# Shaping an antibody interface with a YARHG domain

The target is a YARHG domain-containing protein from Methylobacterium, and the binder is an antibody Fv. Every structure and binding effect here is computed and would need testing at the bench.

Target sequence: MAAAASIVLAGTLPALAQSCDELWYQRNLIYKEAGYCFKTANAIRSFGNAGCRFDNQADVPLSARDRAEVDSIRSMERSMRCAP

Starting design: VH: QVQLTESGPGLVAPSQSLSITCTVSGFSLTLYSVHWVRQPPGKGLEWLVVITVLGITYYNSALKSRLSISKDNSKSQVFLKMNSLQTDDTAMYYCARDSAFAYWGQGTTLTVSS VL: DIELTQSPATLSVTPGDSVSLSCRASQSIVMVLHWYQQKSHESPRLLIKYASTLMSGIPSRFSGSGSGTDFTLSINSVETEDFGMYFCQQDYGSPVTFGGGTKLEIK

Co-folded model of the target and the binder:
Amino acid sequence: MAAAASIVLAGTLPALAQSCDELWYQRNLIYKEAGYCFKTANAIRSFGNAGCRFDNQADVPLSARDRAEVDSIRSMERSMRCAP
Amino acid sequence: QVQLTESGPGLVAPSQSLSITCTVSGFSLTLYSVHWVRQPPGKGLEWLVVITVLGITYYNSALKSRLSISKDNSKSQVFLKMNSLQTDDTAMYYCARDSAFAYWGQGTTLTVSS
Amino acid sequence: DIELTQSPATLSVTPGDSVSLSCRASQSIVMVLHWYQQKSHESPRLLIKYASTLMSGIPSRFSGSGSGTDFTLSINSVETEDFGMYFCQQDYGSPVTFGGGTKLEIK
């Protein structure tokens, strides 16, 4: 069993390699910073909902770069066959 | 304990190239984007460039031909390179962390003078 | 580029006054508008993000409102430490742009 926290630094994959856990965390951190109110237990445990503003993900006002970054991360999650 | 610290040469001559380094601590460059912003003396703020968590770069189009940005995640460093310096590139140069710019470095002054 | 126009350019007030600073965007930026304070010889300090979210450590006399193109930073009962420059910034569109600033100064 590999520890998720060490995968980023110890990387056994190419220079752009990401784990499914790291991609999930990166994507949800964008939403946390923009004020999303998480619904799943894993996200609430990882980020909390203190001070959140938006109940619907579609309503979260992301920057142009954050929108593009989320799209890129979702594409990488699909190509790595990460759990939905 | 989040900190960003810029370092650069201070004084350079016109037409030279320079590198300015942002060293970060208290967070990982795999989780937050870093921007460069400059401020000429007594003037407003001008955004230059960002490098994202995945390493994607976006440049201010007015300066794109002279700028490049890179990072080393393991060293916690972001590098700004600027070519063909002119006197109007004289400014305070800041690095700042993503989302809204909640964290700024203290800045490093670049003076371009012969 | 999305222009941000701040008004007034200078606002002269006495401590205890309540004030509002305006930032107008040349096109809708939804709520992706942030407010900064900058004092002489200091880095900018983020006050409010996403139009109305007050940052931790910022006094509650500061508040932000607006969406779309019209945004306001309000300071209820200005204190002496509040004098300085105030900038708005958008990150909805590329490139990131800043307003020209409002100087808040003692009357």
């Amino acid at each position: 069993m590999a520890a998720a926290a060490s995968i980023v630094l110890a990387g056994t994959l190419p220079a752009l390699a990401q784990s499914c856990d790291e991609l999930w965390y990166q994507r949800n951190l964008i939403y946390k910073e923009a004020g999303y109110c998480f619904k799943t237990a894993n996200a609430i445990r990882s980020f909390g909902n203190a001070g959140c503003r938006f109940d619907n993900q579609a309503d979260v006002p992301l920057s142009a770069r954050d929108r593009a970054e989320v799209d890129s991360i979702r594409s990488m999650e699909r190509s790595m066959r990460c759990a939905p | 304990q989040v900190q960003l610290t810029e370092s650069g040469p201070g004084l350079v001559a016109p037409s030279q190239s320079l590198s300015i380094t942002c060293t970060v601590s208290g967070f990982s460059l795999t989780l937050y984007s870093v921007h460069w912003v400059r401020q000429p003396p007594g003037k407003g703020l001008e955004w230059l460039v960002v490098i994202t968590v995945l390493g994607i770069t976006y440049y201010n189009s007015a300066l794109k031909s002279r700028l490049s940005i890179s990072k080393d995640n393991s060293k916690s460093q972001v590098f700004l390179k600027m070519n063909s310096l002119q006197t109007d590139d004289t400014a305070m140069y800041y690095c700042a962390r993503d989302s809204a710019f909640a964290y700024w470095g203290q800045g490093t002054t670049l003076t371009v003078s012969s | 580029d999305i222009e941000l126009t701040q008004s007034p350019a200078t606002l002269s007030v006495t401590p205890g006054d309540s004030v509002s600073l305006s930032c107008r965007a040349s096109q809708s930026i939804v709520m992706v508008l942030h407010w900064y304070q900058q004092k002489s010889h200091e880095s900018p300090r983020l006050l409010i993000k996403y139009a109305s979210t007050l940052m931790s450590g910022i006094p509650s006399r500061f508040s932000g409102s607006g969406s779309g193109t019209d945004f306001t930073l309000s300071i209820n009962s200005v204190e002496t430490e509040d004098f300085g420059m105030y900038f708005c910034q958008q990150d909805y569109g590329s490139p990131v742009t800043f307003g020209g600033g409002t100087k808040l100064e003692i009357k």

Numbering is sequential along each chain, and binder residues are marked heavy or light.

The heavy chain lies across the target's helices, with heavy L31 and Y32 against target Y25 and L29, and CDR-H2 gathered around target E69. The light chain covers target loop residues R53, F54 and P61 and reaches E33. Both chains meet at target R65. This design is our first lead.

## CDR-H2 and the target helices

Problem: Heavy V50 only grazes target R65. Is heavy V50→H predicted to bind more strongly?

Solution: No, it is predicted to bind far more weakly, and no reliable pose emerges. A larger, polar ring may fit poorly beside the arginine.

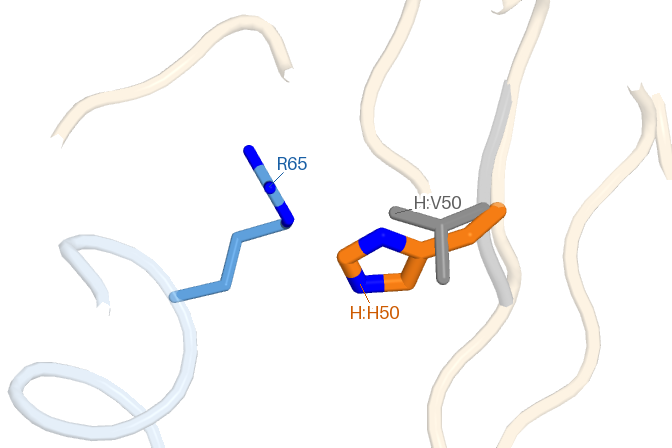
Heavy V50→H is shown near target R65, with the old side chain gray, the new one orange and the target blue. Here and below, any dashes link polar atoms that lie close in one sampled model; the description keeps to bonds found in a majority of the models.

Problem: Heavy Y58 rests against target R65. What does heavy Y58→S do to affinity?

Solution: Predicted affinity falls sharply, and the binder's placement becomes uncertain. Serine probably cannot replace the broad surface that an aromatic ring offers.

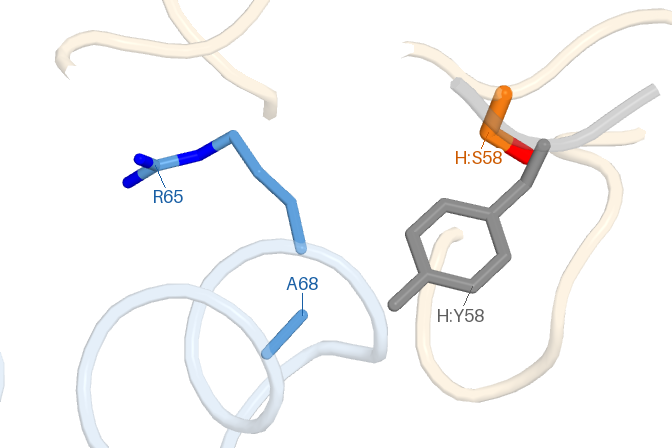
Heavy Y58→S is shown with target R65 and A68.

Problem: Heavy L54 touches target S72, I73 and M76, and its backbone hydrogen bonds to E69. Is heavy L54→Q + heavy Y58→R, which also replaces the ring on target R65, a stronger binder than the current lead?

Solution: No, it is modelled as much weaker, without a dependable pose. Lost hydrophobic packing or a positive charge near target R65 could each be responsible.

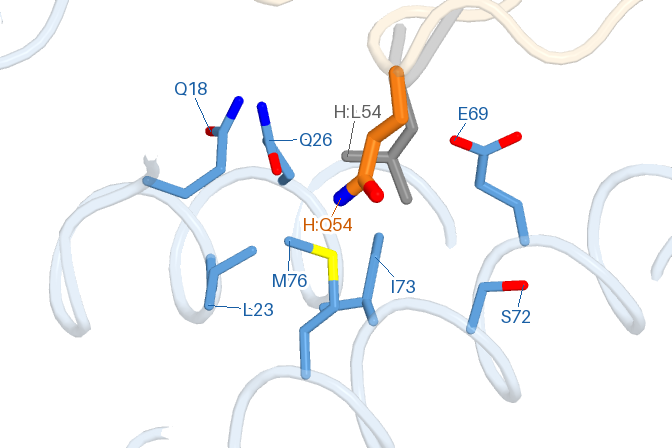
Heavy L54→Q appears among target E69, S72, I73 and M76.

## Around target R53

Problem: Light T53 hydrogen bonds to target R53, while heavy L54 covers target I73 and M76. Should heavy L54→R + light T53→Q bind more strongly?

Solution: No, computed binding is far weaker, and the contacts cannot be trusted. Arginine may suit the hydrophobic patch badly, though glutamine could share the blame.

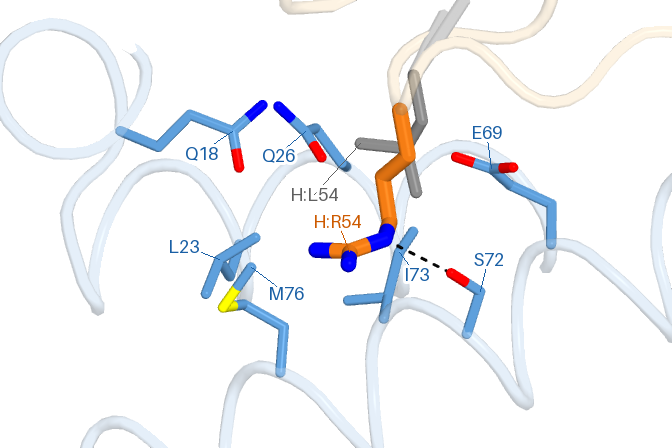
Heavy L54→R appears among target E69, S72, I73 and M76.

Problem: Light S52 and T53 both hydrogen bond to target R53. How does light S52→G + light T53→D affect affinity?

Solution: It greatly lowers predicted affinity, leaving no convincing pose. An acid near arginine sounds attractive, but this candidate removes two hydroxyls and may loosen the loop.

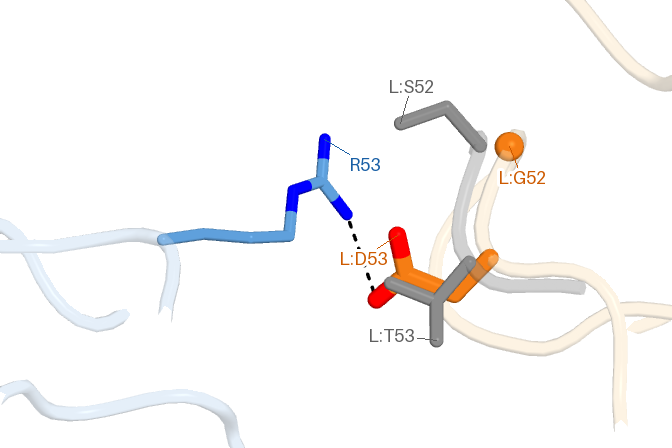
Light S52→G + light T53→D is shown beside target R53.

## Where the chains meet at target R65

Problem: Light D91 forms a salt bridge with target R65, touches S63 and shares a backbone hydrogen bond with A64. Does light D91→Q make a stronger binder?

Solution: No, the prediction is much weaker, with the binding geometry unresolved. Neutral glutamine cannot keep the salt bridge, which is the likely cost.

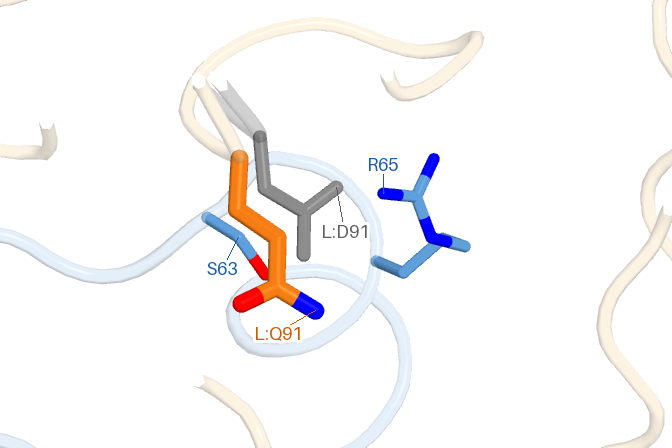
Light D91→Q is shown with target S63 and R65.

Problem: Light V96 makes only glancing contact with target R65. Is light V96→D predicted to bind more strongly?

Solution: Yes, it is, and it becomes the current lead. The aspartate forms a salt bridge with target R65, which probably explains the gain. Elsewhere, heavy L54 trades target M76 for Q18, and light K49 loses its salt bridge to target E33.

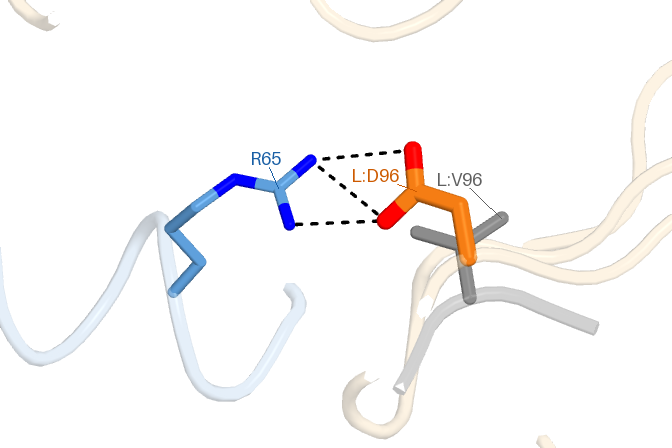
Light V96→D is shown beside target R65.

Problem: Heavy V50 now lies against target R65, and light V32 against target P61. What does heavy V50→Y + light V32→L do to affinity?

Solution: Modelled affinity drops. Yet tyrosine adds a hydrogen bond to the target R65 backbone, leucine reaches target S63, and heavy H35 and S99 also bond to target R65. Heavy Y58 loses its contact with that arginine, so crowding is possible, but the contacts give no clear explanation.

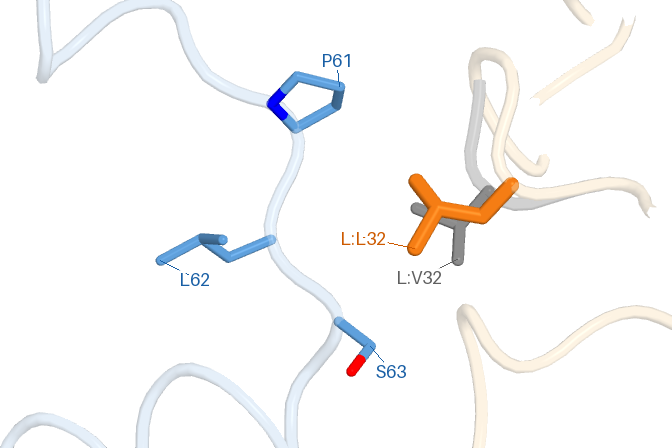
Light V32→L appears with target P61, L62 and S63.

## The light chain along target E33 and the loops

Problem: Light K49, a framework residue, hydrogen bonds to the backbone of target E33. Is light K49→H stronger than the current lead?

Solution: No, it is predicted to be weaker. Histidine merely brushes target E33, probably lacking lysine's reach. Among other shifts, heavy S99 loses a hydrogen bond to target D66.

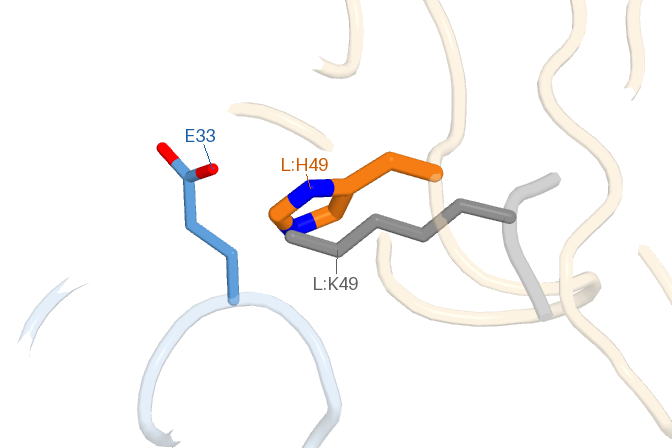
Light K49→H is shown beside target E33.

Problem: Light S52 hydrogen bonds to target R53. Should light S52→Y bind more strongly?

Solution: No, computed binding weakens. Tyrosine leans on the arginine without the hydrogen bond, suggesting that a small, well-placed polar group is worth more here than added surface.

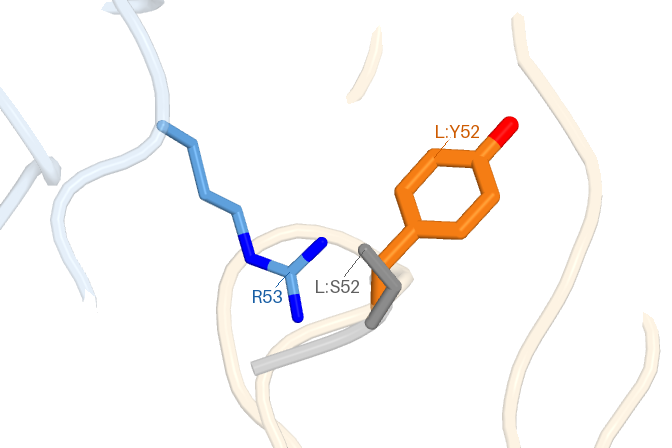
Light S52→Y is shown beside target R53.

Problem: Light V32 sits against target P61. What happens to affinity with light V32→N?

Solution: Predicted affinity rises, and the substitution is kept. Asparagine still touches target P61 and now hydrogen bonds to its backbone, plausibly satisfying a carbonyl that valine and leucine side chains cannot. Heavy S99 also gains a bond to target E33, while heavy Y58 moves from target R65 to A68.

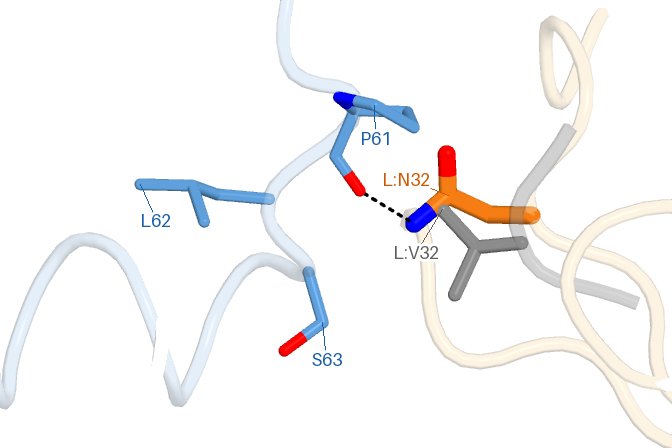
Light V32→N appears with target P61, L62 and S63.

Problem: In the current lead, light Y92 only skims target S63, A64 and R67. Does light Y92→H make a stronger binder?

Solution: Yes, it is modelled as stronger and carried forward. The starting design's backbone hydrogen bond from this position to target A64 returns, and heavy T30 gains a bond to target E22. The smaller ring may help indirectly by letting the loop settle.

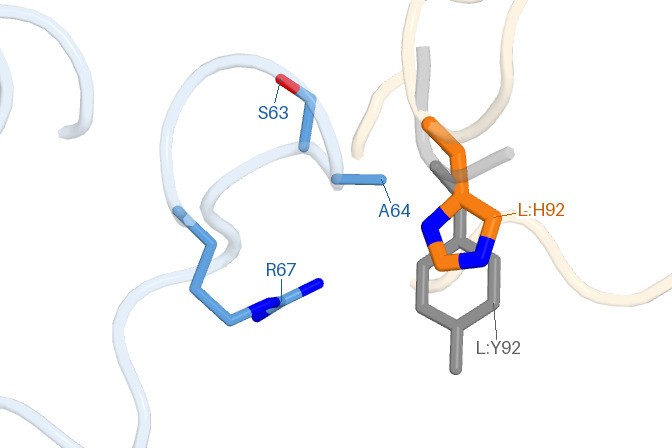
Light Y92→H appears with target S63, A64 and R67.

Problem: Light M31 nestles against target F54 and P61. Is light M31→F predicted to bind more strongly?

Solution: No, it appears comparable, so methionine stays. Phenylalanine touches the same residues, suggesting that either hydrophobic side chain serves.

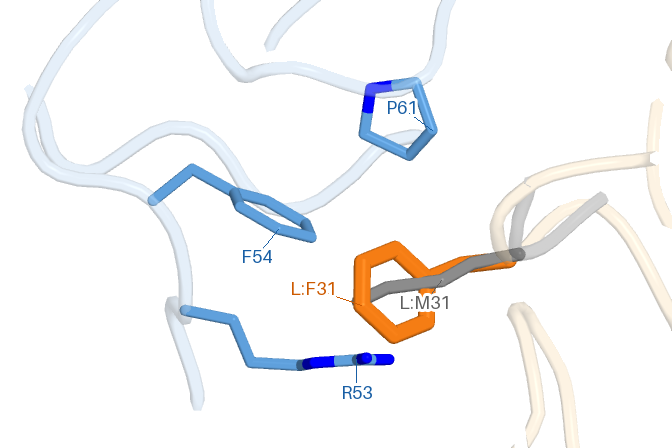
Light M31→F appears with target R53, F54 and P61.

Problem: Light N32 hydrogen bonds to the target P61 backbone, and light T53 to target R53. What does light N32→R + light T53→I do to affinity?

Solution: Computed affinity falls steeply. Arginine keeps the backbone bond and adds a salt bridge to target D66, but packs against S63 instead of P61. Isoleucine touches target R53 without bonding, and heavy S99 and light K49 lose hydrogen bonds to target D66 and E33. These losses may outweigh the new bridge, though neither substitution can be singled out.

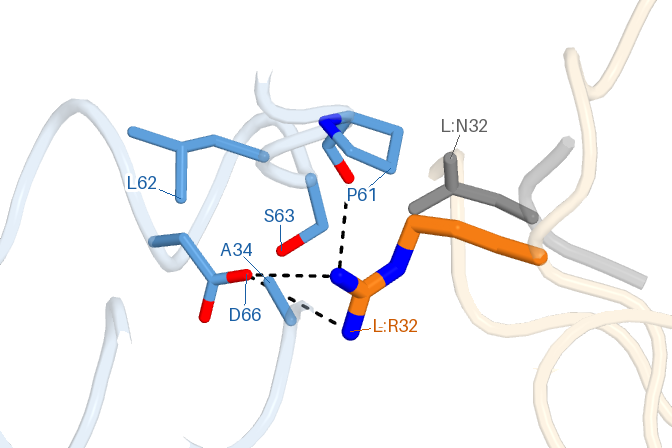
Light N32→R appears with target P61, S63 and D66.

## The helical face from target Q26 to E69

Problem: Heavy Y32 covers target L29, and heavy L54 contacts target E69, I73 and M76. Is heavy Y32→H + heavy L54→V stronger than the current lead?

Solution: No, it is predicted to be weaker. Histidine scarcely reaches target L29, and valine holds target E69 but misses I73 and M76. Both smaller side chains probably leave useful hydrophobic surface uncovered.

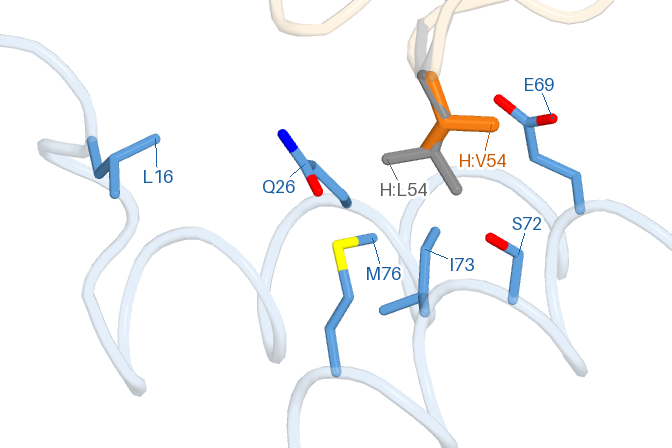
Heavy L54→V appears among target E69, S72, I73 and M76.

Problem: Heavy V53 touches target Q26 and bonds through its backbone to E69, while heavy D98 sits near the likewise negative target E33. Should heavy V53→L + heavy D98→G bind more strongly?

Solution: Yes, modelled binding strengthens, making this the current lead. Leucine lies against target Q26 and E69, though without the backbone bond, and glycine makes no lasting contact. Better packing, relief of charge repulsion or both could explain the gain.

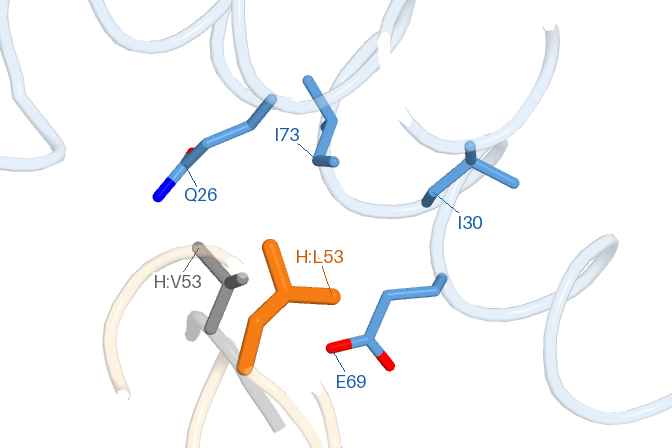
Heavy V53→L appears among target Q26, I30, E69 and I73.

Problem: Heavy L53 spans target Q26 and E69, while light Y50 rests on target A34 and P61 and bonds through its backbone to target R53. How does heavy L53→W + light Y50→R affect affinity?

Solution: Predicted affinity drops greatly. Tryptophan hydrogen bonds to target Q26 and E69, and arginine forms a salt bridge with target D66. However, the binder shifts, and heavy T30 and T52 lose their bonds to target Q26 and E69. The new contacts seem to come at the expense of the overall fit.

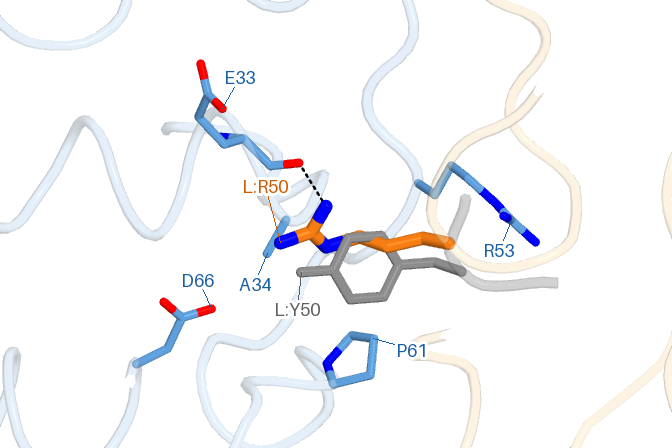
Light Y50→R appears among target E33, A34, R53, P61 and D66.

## The whole interface

The best design carries heavy V53→L + heavy D98→G + light V32→N + light Y92→H + light V96→D. It is predicted to bind far more strongly than the start, with a confidently modelled interface.

Final design: VH: QVQLTESGPGLVAPSQSLSITCTVSGFSLTLYSVHWVRQPPGKGLEWLVVITLLGITYYNSALKSRLSISKDNSKSQVFLKMNSLQTDDTAMYYCARGSAFAYWGQGTTLTVSS VL: DIELTQSPATLSVTPGDSVSLSCRASQSIVMNLHWYQQKSHESPRLLIKYASTLMSGIPSRFSGSGSGTDFTLSINSVETEDFGMYFCQQDHGSPDTFGGGTKLEIK

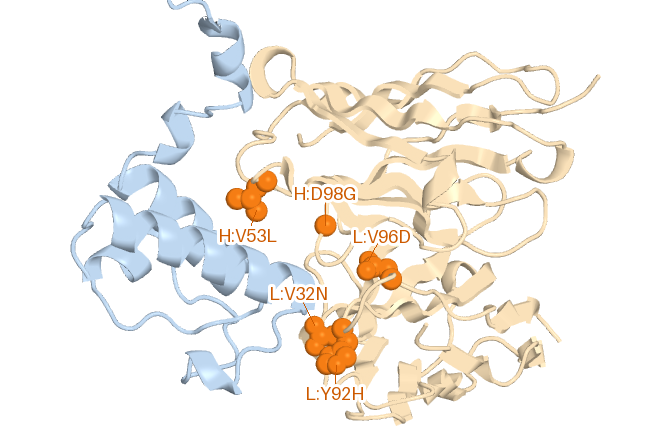
The final complex shows the target in pale blue and the binder in pale orange, with substituted side chains as orange spheres.

What does this target want? Around target R65, the predictions favor acids at light 91 and 96, an aromatic ring at heavy 58 and a small valine at heavy 50. They favor well-placed hydrogen bonds too: light N32 to the target P61 backbone, light H92 through its backbone to target A64, the long light K49 to target E33, and small hydroxyl side chains at light 52 and probably 53 for target R53. Light 31 accepts methionine or phenylalanine against target F54.

On the helices, where the evidence comes from paired substitutions, the predictions favor leucines at heavy 53 and 54, tyrosine at heavy 32, and no acid at heavy 98 near target E33. They argue against polar or shorter side chains over target I73 and M76, and against bulky additions that win new contacts by displacing existing ones.